Engineer: How does a small protein grip a helical surface where greasy leucines, methionines and alanines sit among charged arginines and a glutamate? It has to cover the nonpolar side chains without burying a charge unpaired. The target is a DUF2384 domain-containing protein from Rhodanobacteraceae, and the binder is an 82-residue minibinder.

Target sequence: MNAIEEGVLSMHNSESFKHMGARLEELHAAREQAAFAAFSMLEERWNEFSDMLIIGLGDRTRAVWWMCTRQRSLEGKNAYQVIADGEQDRLWDVVEDLCGTQEC

Starting binder: MPKTKEEVLEEIIQGLRENKEEIVEAMMESEEAFDEVMEEIKEKFRENGIDPEENPLYMLQILDDLIDNDELAAKLKKKAEQ

Predicted structure:
């Protein structure tokens, strides 16, 4: 198969990319469901912190994703990793400083 | 001493990584295949005494790995070049 035919086959893989895109959307949806479920557990177990984070970021969805995102202020860990390491006081201080740039 | 939840999670992740291309290919075949693979991942947690419904953080970490993995990106790139 020559390079031109391979390029045409790659371009004509649009149906394969649509199918693959649908499966990737399902992966993202499952990840989103897990992220929101984890945040619900955080709200139940440490509501003072989750409330502060929501206020500091402006909405709950941003707080959900902030918890899952690696942060420079957390030395490249996400907030759930910091909690797992037993460093909840440090996490509190970081979010308190985040709220200090906005009135909390 | 019994394994920690973190040790069990790492073993599951390592097993998924070793077979990741086959797992991702199966997940991409159909909605039914996707659901079967998702249930198989959950059953691996249950076999190790971890309820995936009570431990959403473990599912989040697995799914993070599947979505952002360089191996998936490399496979899609390689397929596009063929």
């Amino acid at each position: 198969m020559n390079a031109i035919e391979e390029g045409v086959l790659s371009m004509h893989n649009s149906e394969s990319f649509k199918h693959m895109g649908a499966r990737l959307e399902e992966l993202h949806a499952a990840r989103e469901q897990a992220a929101f479920a984890a945040f619900s557990m955080l709200e139940e177990r440490w509501n003072e912190f989750s409330d502060m984070l929501i206020i500091g970021l402006g909405d709950r969805t941003r707080a959900v994703w902030w918890m899952c995102t690696r942060q420079r202020s957390l030395e490249g860990k996400n907030a759930y990793q910091v909690i797992a390491d037993g460093e909840q006081d440090r996490l509190w201080d970081v979010v308190e400083d985040l709220c200090g740039t906005q009135e909390c | 001493m019994p394994k920690t939840k973190e040790e069990v999670l790492e073993e599951i992740i390592q097993g998924l990584r070793e077979n990741k291309e086959e797992i991702v290919e199966a997940m991409m075949e159909s909605e039914e295949a996707f659901d079967e693979v998702m249930e198989e991942i959950k059953e691996k947690f249950r076999e190790n005494g971890i309820d995936p419904e009570e431990n959403p953080l473990y599912m989040l970490q697995i799914l993070d790995d599947l979505i952002d993995n360089d191996e998936l990106a490399a496979k899609l790139k390689k397929k596009a070049e063929q």

Analyst: Every structure and every effect we discuss is computed, not measured. The starting design has no reliable predicted placement on the target. Each mutant is built from the best design so far and compared with it.

Engineer: What happens with Ser30Gln in a binder loop and Phe34His in helix 2?

Analyst: The mutant ranks worse. It lengthens a polar side chain and makes an aromatic one more polar, but neither version docks convincingly, so contacts cannot explain the drop.

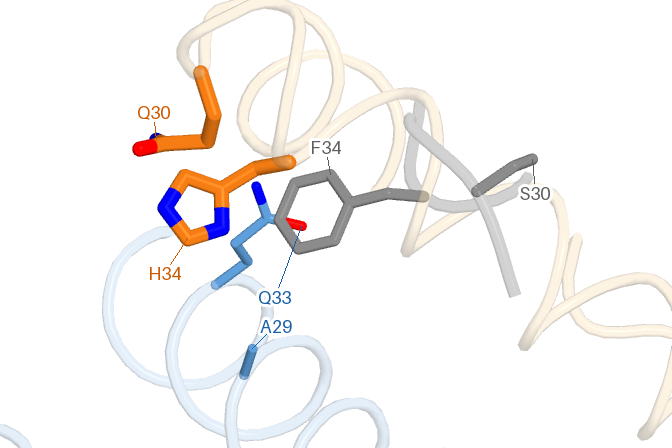
Phe34His and Ser30Gln near target Ala29 and Gln33, with the old binder laid onto the new pose; old side chains are gray, new ones orange and target residues blue. Each close-up shows one of several predicted models, with close polar atoms joined by dashes; the discussion ignores those that don't recur across predictions.

Engineer: And Ile67Gly with Leu72Ile, both in helix 3?

Analyst: This pair also ranks worse, and the placement stays uncertain. Glycine removes a nonpolar side chain and tends to weaken a helix, which may contribute, but the two mutations cannot be separated.

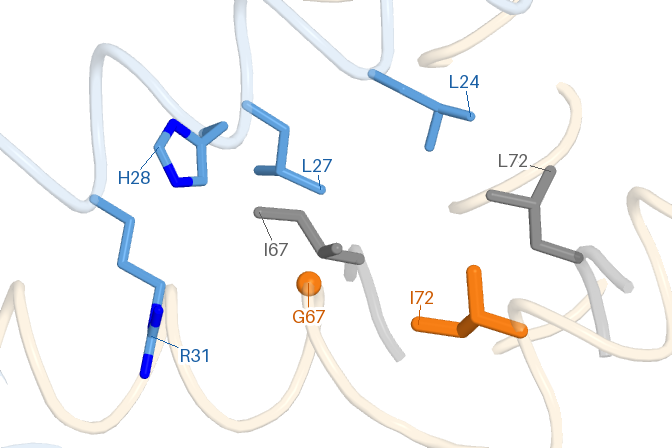
Ile67Gly and Leu72Ile, with target Leu24, Leu27, His28 and Arg31.

Engineer: Suppose Ser30Arg in the loop comes with Leu60Val and Leu76Arg in helix 3.

Analyst: They are predicted to destabilize the complex. The binder gains two positive charges and loses nonpolar bulk, but without a trustworthy docking position the cause remains open.

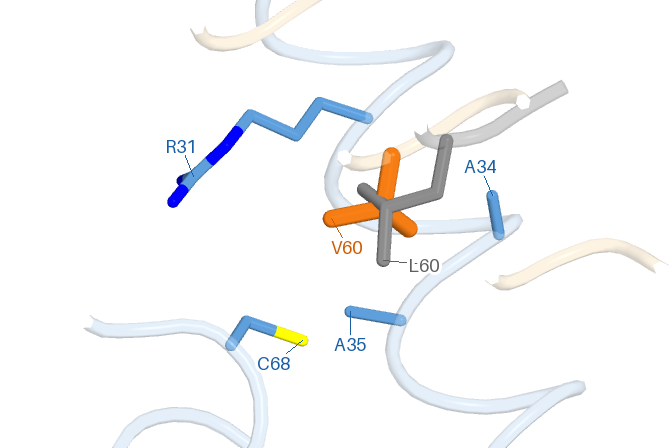
Leu60Val, with target Arg31, Ala34, Ala35 and Cys68.

Engineer: What about Ser30Ala, plus Leu57Met and Leu63Phe in helix 3?

Analyst: Again the ranking is worse. All three new side chains are nonpolar, yet the binder finds no definite site, and there are no dependable contacts to interpret. The starting design stays.

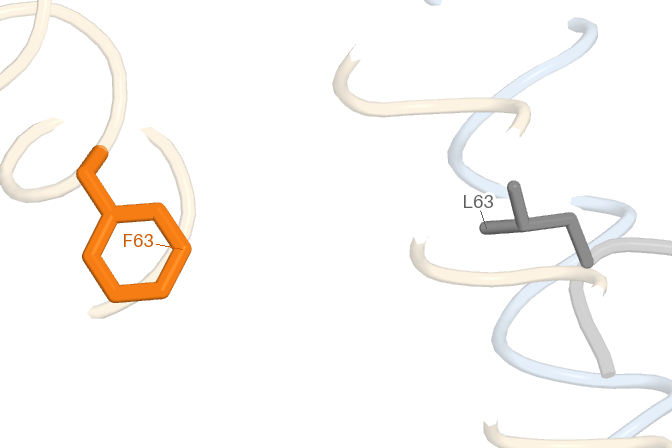
Leu63Phe, with the old binder laid onto the new pose and no target residue close enough to be drawn.

Engineer: How does Leu57Val fare alone?

Analyst: It ranks better and becomes the best design so far. The binder now has a credible position, with its Val57 against target Ala38 and Tyr80. As the only mutation, it earns the credit. I infer that the shorter, branched side chain fits between that methyl group and aromatic ring, letting helix 3 settle.

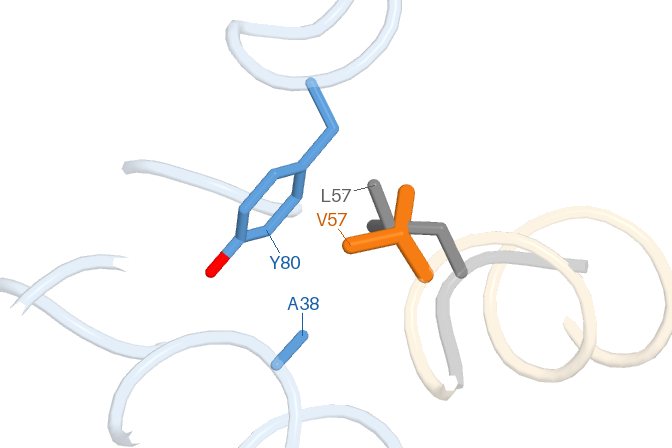
Leu57Val, with target Ala38 and Tyr80.

Engineer: With Val57 in place, what do Met28His in helix 1 and Leu60Phe do?

Analyst: The prediction is a less stable complex. Binder Met28 lies against target Met20, Arg23 and Leu24, and histidine loses the leucine contact. Binder Leu60 meets target Ala35, Cys68 and Tyr80, whereas phenylalanine gives up Tyr80 and adds Arg31, Ala34 and Trp65 as the binder shifts. The ring may crowd the site, or histidine may be too polar for its neighbors.

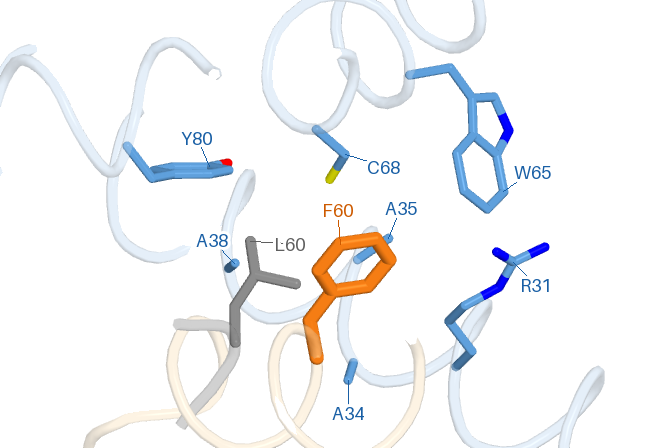
Leu60Phe, with target Arg31, Ala34, Ala35, Ala38, Trp65, Cys68 and Tyr80.

Engineer: Take Met59Leu, Leu66Phe and Ile67Tyr, all along helix 3.

Analyst: That mutant ranks worse. Binder position 59 loses its faint touch on target Ala34, while Phe66 keeps the contact with target Leu27. Binder Ile67 spans target Leu27, His28 and Arg31, but tyrosine keeps only the latter two. The binder moves, bringing its Leu60 against target Ala34. Two adjacent rings may be too bulky here.

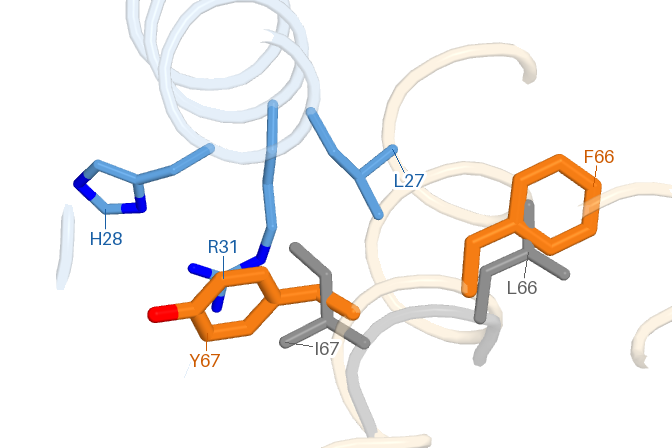
Ile67Tyr and Leu66Phe, with target Leu27, His28 and Arg31.

Engineer: What does Pro56Gly do, at the start of helix 3?

Analyst: It is predicted to destabilize the complex greatly. Binder Pro56 rests on target Ala37, Ala38 and Met41, and with glycine the binder has no dependable placement. Proline probably offers both a compact nonpolar ring for that patch and a rigid start to the helix. Glycine supplies neither.

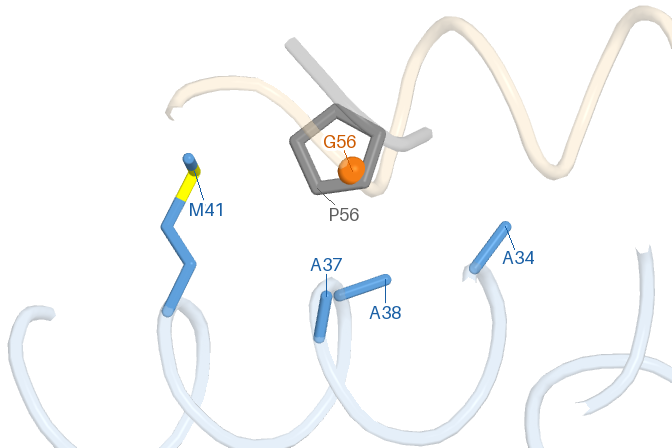
Pro56Gly, with target Ala34, Ala37, Ala38 and Met41.

Engineer: And Pro56Leu, together with Met28Leu and Phe34Val?

Analyst: The mutant ranks far worse, and the docking becomes uncertain again. The contacts of binder Pro56 and Met28 are in doubt, as are those of binder Phe34 with target Arg23, Glu26 and Leu27. Given the glycine result, I suspect the loss of proline, though the other mutations may contribute.

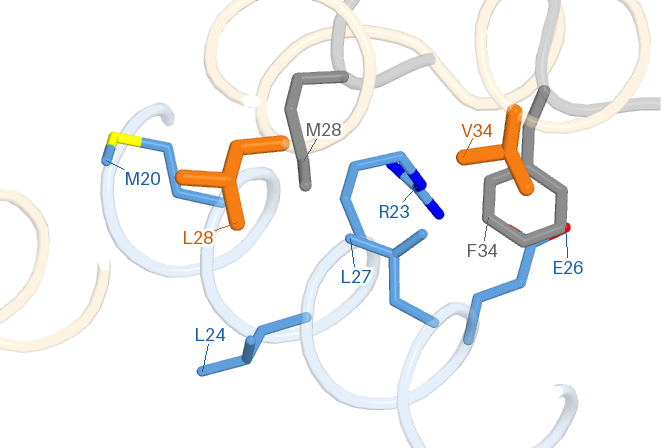
Met28Leu and Phe34Val, with target Met20, Arg23, Leu24, Glu26 and Leu27.

Engineer: How about Leu60Ala with Leu66Arg?

Analyst: A large destabilization is predicted, with no settled position for the binder. Alanine probably cannot fill the space Leu60 occupies by target Ala35, Cys68 and Tyr80, and arginine brings a charge where Leu66 meets target Leu27. Either could be responsible.

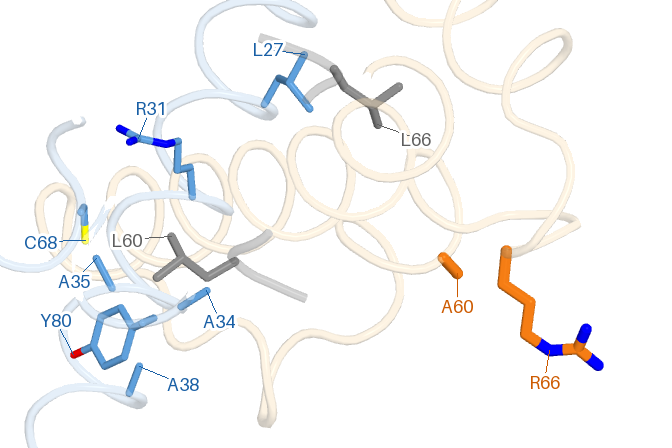
Leu60Ala and Leu66Arg laid onto the earlier design's pose, with target Leu27, Arg31, Ala34, Ala35, Ala38, Cys68 and Tyr80.

Engineer: What comes of Phe34Ala in helix 2 with Asp70Tyr in helix 3?

Analyst: This ranks far better, and both mutations join the best design so far. Binder Asp70 has no lasting target contact, but Tyr70 spreads across target Met20, Arg23, Leu24 and Leu27. Binder Ala34 only grazes Arg23 and Leu27, which phenylalanine contacts more fully. Plausibly one ring makes room for the other, though neither mutation is isolated.

The binder also shifts. Its Asp35 forms a salt bridge with target Arg23, its Pro56 reaches target Ala34, and its Glu31 meets target His19 and escapes the like charge of target Glu26. Binder Met28 lets go of Arg23 and Leu24.

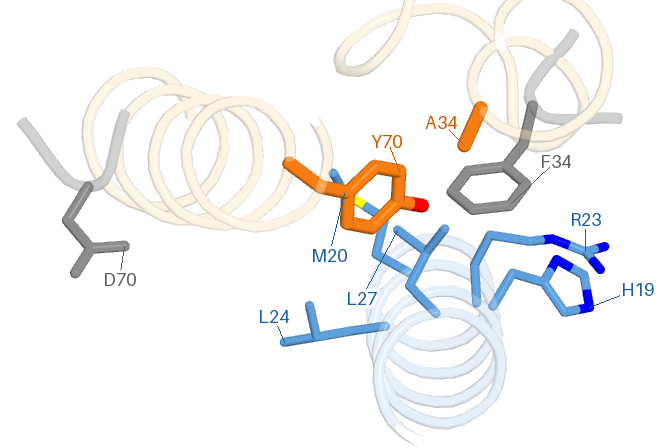
Asp70Tyr and Phe34Ala, with the old binder laid onto the new pose beside target His19, Met20, Arg23, Leu24 and Leu27.

Engineer: From there, what does Gln61Lys in helix 3 do?

Analyst: The ranking is about the same, so it is not kept. Neither side chain holds on to the target. Binder Met27 and Met28 gain contacts, while the Asp35 salt bridge and a hydrogen bond from binder Lys77 to target Ser16 disappear, with no clear net effect.

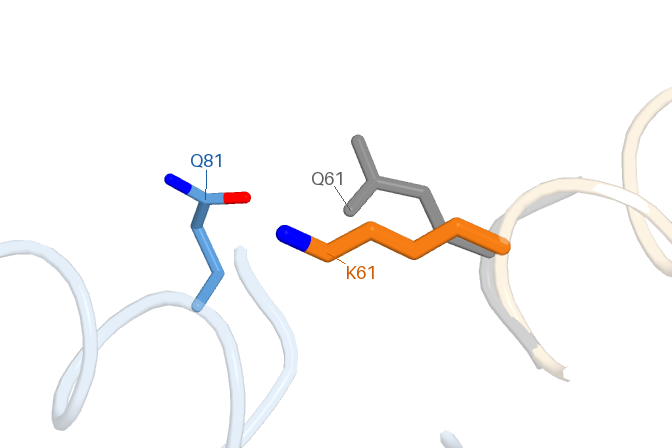
Gln61Lys, with target Gln81.

Engineer: Consider Leu63Val, Asp64Glu and Leu66Ala.

Analyst: Together they are predicted to destabilize the complex. Locally, little is lost: binder Val63 keeps target Ala30 and Arg31 and adds Leu27, Glu64 preserves the salt bridge to Arg31, and Ala66 sits against Leu27. Farther away, binder Pro56 loses target Ala34, Tyr70 loses target Met20, and Glu71 loses target Leu24. Resizing the middle of the helix may unseat the contacts on either side.

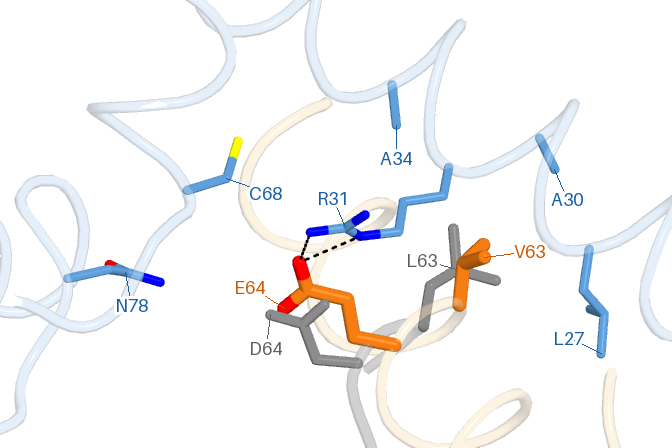
Leu63Val and Asp64Glu, with target Leu27, Ala30, Arg31, Ala34, Cys68 and Asn78.

Engineer: Does Glu40Arg, a charge reversal in helix 2, matter?

Analyst: Predicted stability is essentially unchanged, and Glu40 stays. Neither residue engages the target, which probably explains the tolerance. The hydrogen bond from binder Lys77 to target Ser16 goes without an evident cost.

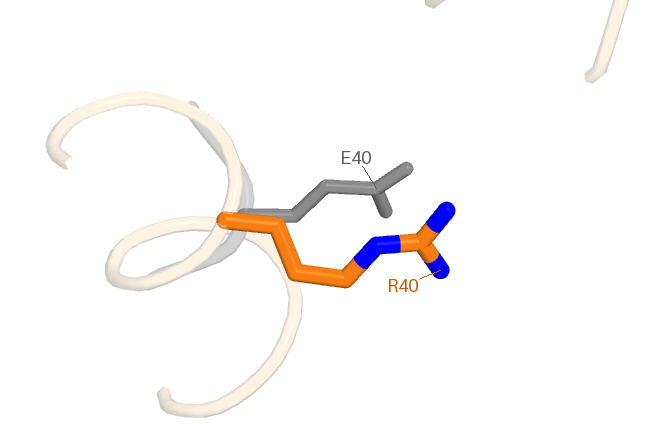
Glu40Arg, with no target residue close enough to be drawn.

Engineer: And Asp65Gly with Lys79Ala, in helix 3?

Analyst: That pair ranks far worse, although neither position has a persistent target contact before or after. Binder Glu31 loses target His19 and the Asp35 salt bridge breaks, while binder Met27 and Met28 gain contacts. Those changes hardly explain so large a drop. My inference is that glycine loosens the middle of the main contact helix.

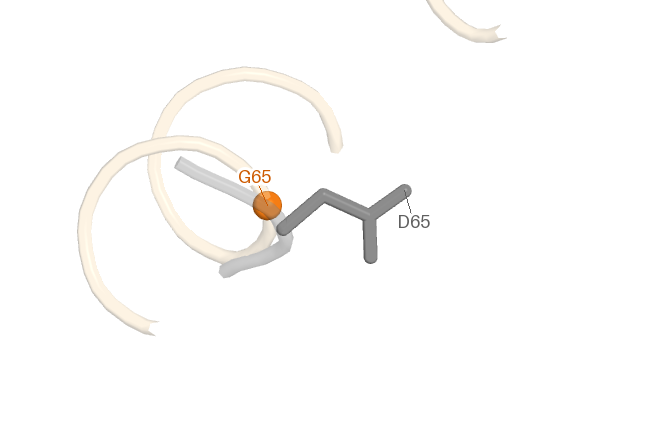
Asp65Gly, with no target residue close enough to be drawn.

Engineer: What about Glu54Ile, in the loop before helix 3, with Asp64Tyr?

Analyst: The complex is predicted to be much less stable, and the binder no longer docks reliably. Its Glu54 only brushes target Met41, but its Asp64 lies against target Arg31 and forms a salt bridge with it. Replacing that carboxylate with a bulky, uncharged ring is the likelier cause, though Ile54 may share the blame.

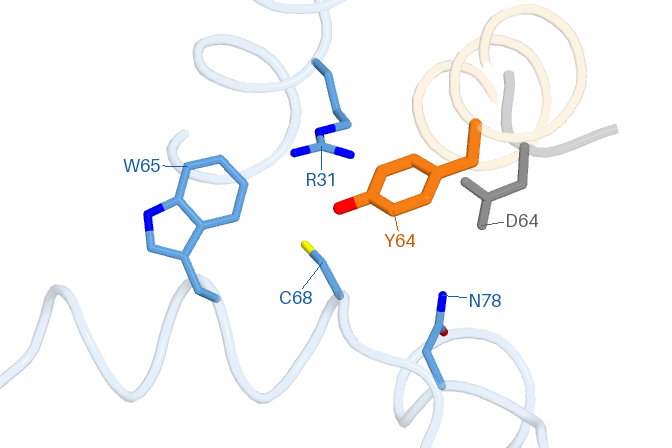
Asp64Tyr, with target Arg31, Trp65, Cys68 and Asn78.

Engineer: How do Gln61His and Glu71Trp compare?

Analyst: They leave the ranking roughly level and are not carried forward. Binder His61 makes no regular target contact, and Trp71 leans on target Leu24 as glutamate does. Binder Met27 and Ala34 gain contacts, but the Asp35 salt bridge goes, and binder Pro56 and Leu60 lose target Ala34. The large ring brings no apparent net benefit.

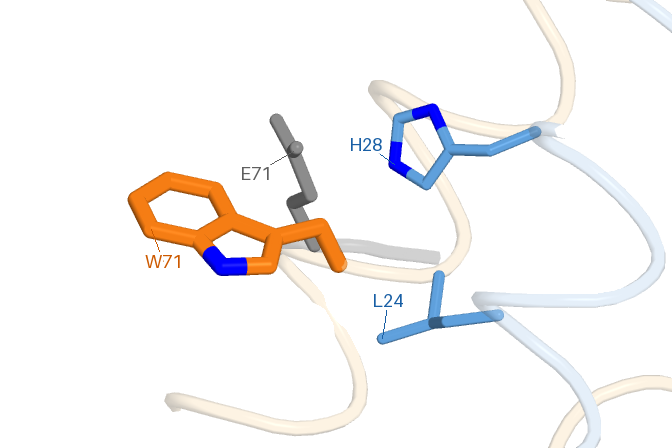
Glu71Trp, with target Leu24 and His28.

Engineer: Now Glu31Ala in the loop, with Ala34Leu and Ile67Phe?

Analyst: The result ranks worse. Binder Leu34 contacts target Glu26 and Leu27, and Phe67 adds target Leu24 to isoleucine's partners. However, binder Ala31 loses glutamate's hydrogen bond to target His19 and a backbone hydrogen bond with target Arg23, and the polar links of binder Asp35 and Lys77 vanish. The added bulk may fit poorly, or fail to offset those losses.

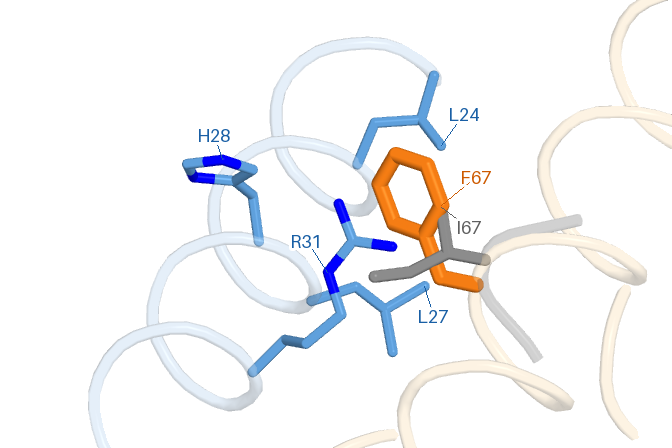
Ile67Phe, with target Leu24, Leu27, His28 and Arg31.

Engineer: What do Asn55Gln in the loop, Leu60Ile and Lys79Ala do together?

Analyst: They are predicted to stabilize the complex, and all three are kept. Binder positions 55 and 79 have no sustained target contact either way. Binder Leu60 touches target Arg31, Ala34, Ala35, Cys68 and Tyr80, while Ile60 keeps just the two alanines. Binder Met27 gains target Arg23 and Leu27, and Met28 gains target Met20. The polar links of Asp35 and Lys77 are lost, along with Tyr70's contact with Arg23.

Isoleucine may seat the helix better, but the contacts do not settle the cause. Because Lys79Ala appears here too, Asp65Gly looks more likely to explain that earlier large drop.

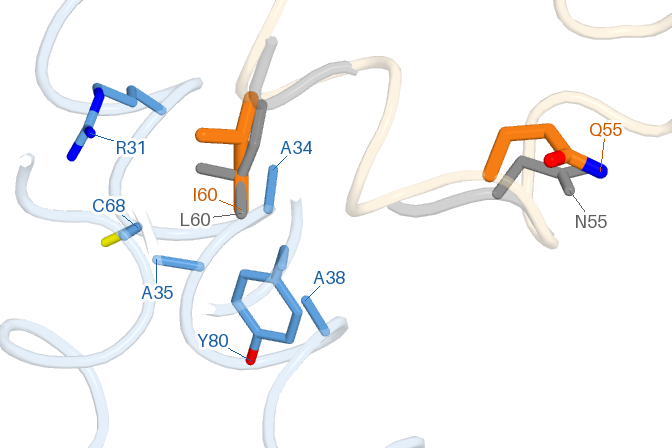
Leu60Ile and Asn55Gln, with target Arg31, Ala34, Ala35, Ala38, Cys68 and Tyr80.

Engineer: Which design comes out best overall?

Analyst: That one, carrying Phe34Ala, Asn55Gln, Leu57Val, Leu60Ile, Asp70Tyr and Lys79Ala. It ranks far better than the start and has a confidently predicted interface, though whether it really binds is unknown.

Final binder: MPKTKEEVLEEIIQGLRENKEEIVEAMMESEEAADEVMEEIKEKFRENGIDPEEQPVYMIQILDDLIDNYELAAKLKKAAEQ

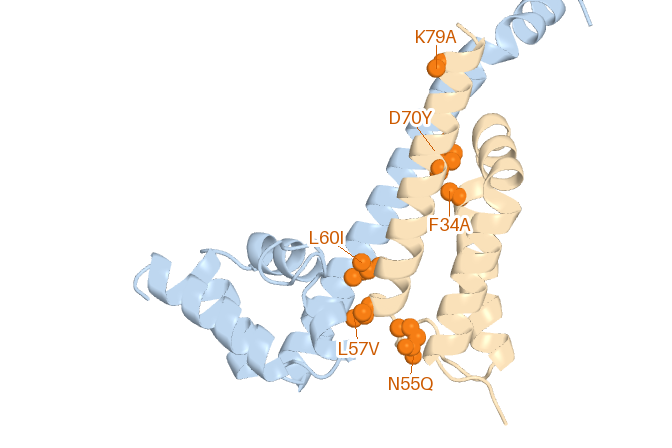
The whole final complex, with the target pale blue, the binder pale orange and side chains that differ from the start as orange spheres.

Engineer: So what does this target want from a binder?

Analyst: The predictions favor a continuous, largely nonpolar face along helix 3. At one end they favor compact side chains: binder Pro56 on target Ala34, Ala37, Ala38 and Met41, Val57 on target Tyr80, and Ile60 on target Ala34 and Ala35. Positions 56 and 57 have the clearest evidence, from single mutations.

In the middle, they favor aliphatic residues at binder positions 63, 66 and 67, covering target Leu27, His28, Ala30 and Arg31, with Asp64 pairing with that arginine. Farther along, binder Tyr70 covers target Met20 and Leu24 and hydrogen bonds to the Met20 backbone, a ring favored together with a small residue at binder position 34. Binder Met27 and Met28 add support from helix 1.

Binder positions 40 and 61 tolerate the changes tried, and the salt bridge to target Arg23 appears dispensable. Although much of the evidence comes from combined mutations, the predictions argue against glycine in helix 3, replacing Pro56, removing the acid at position 64, and putting aromatic rings at positions 60, 66 and 67.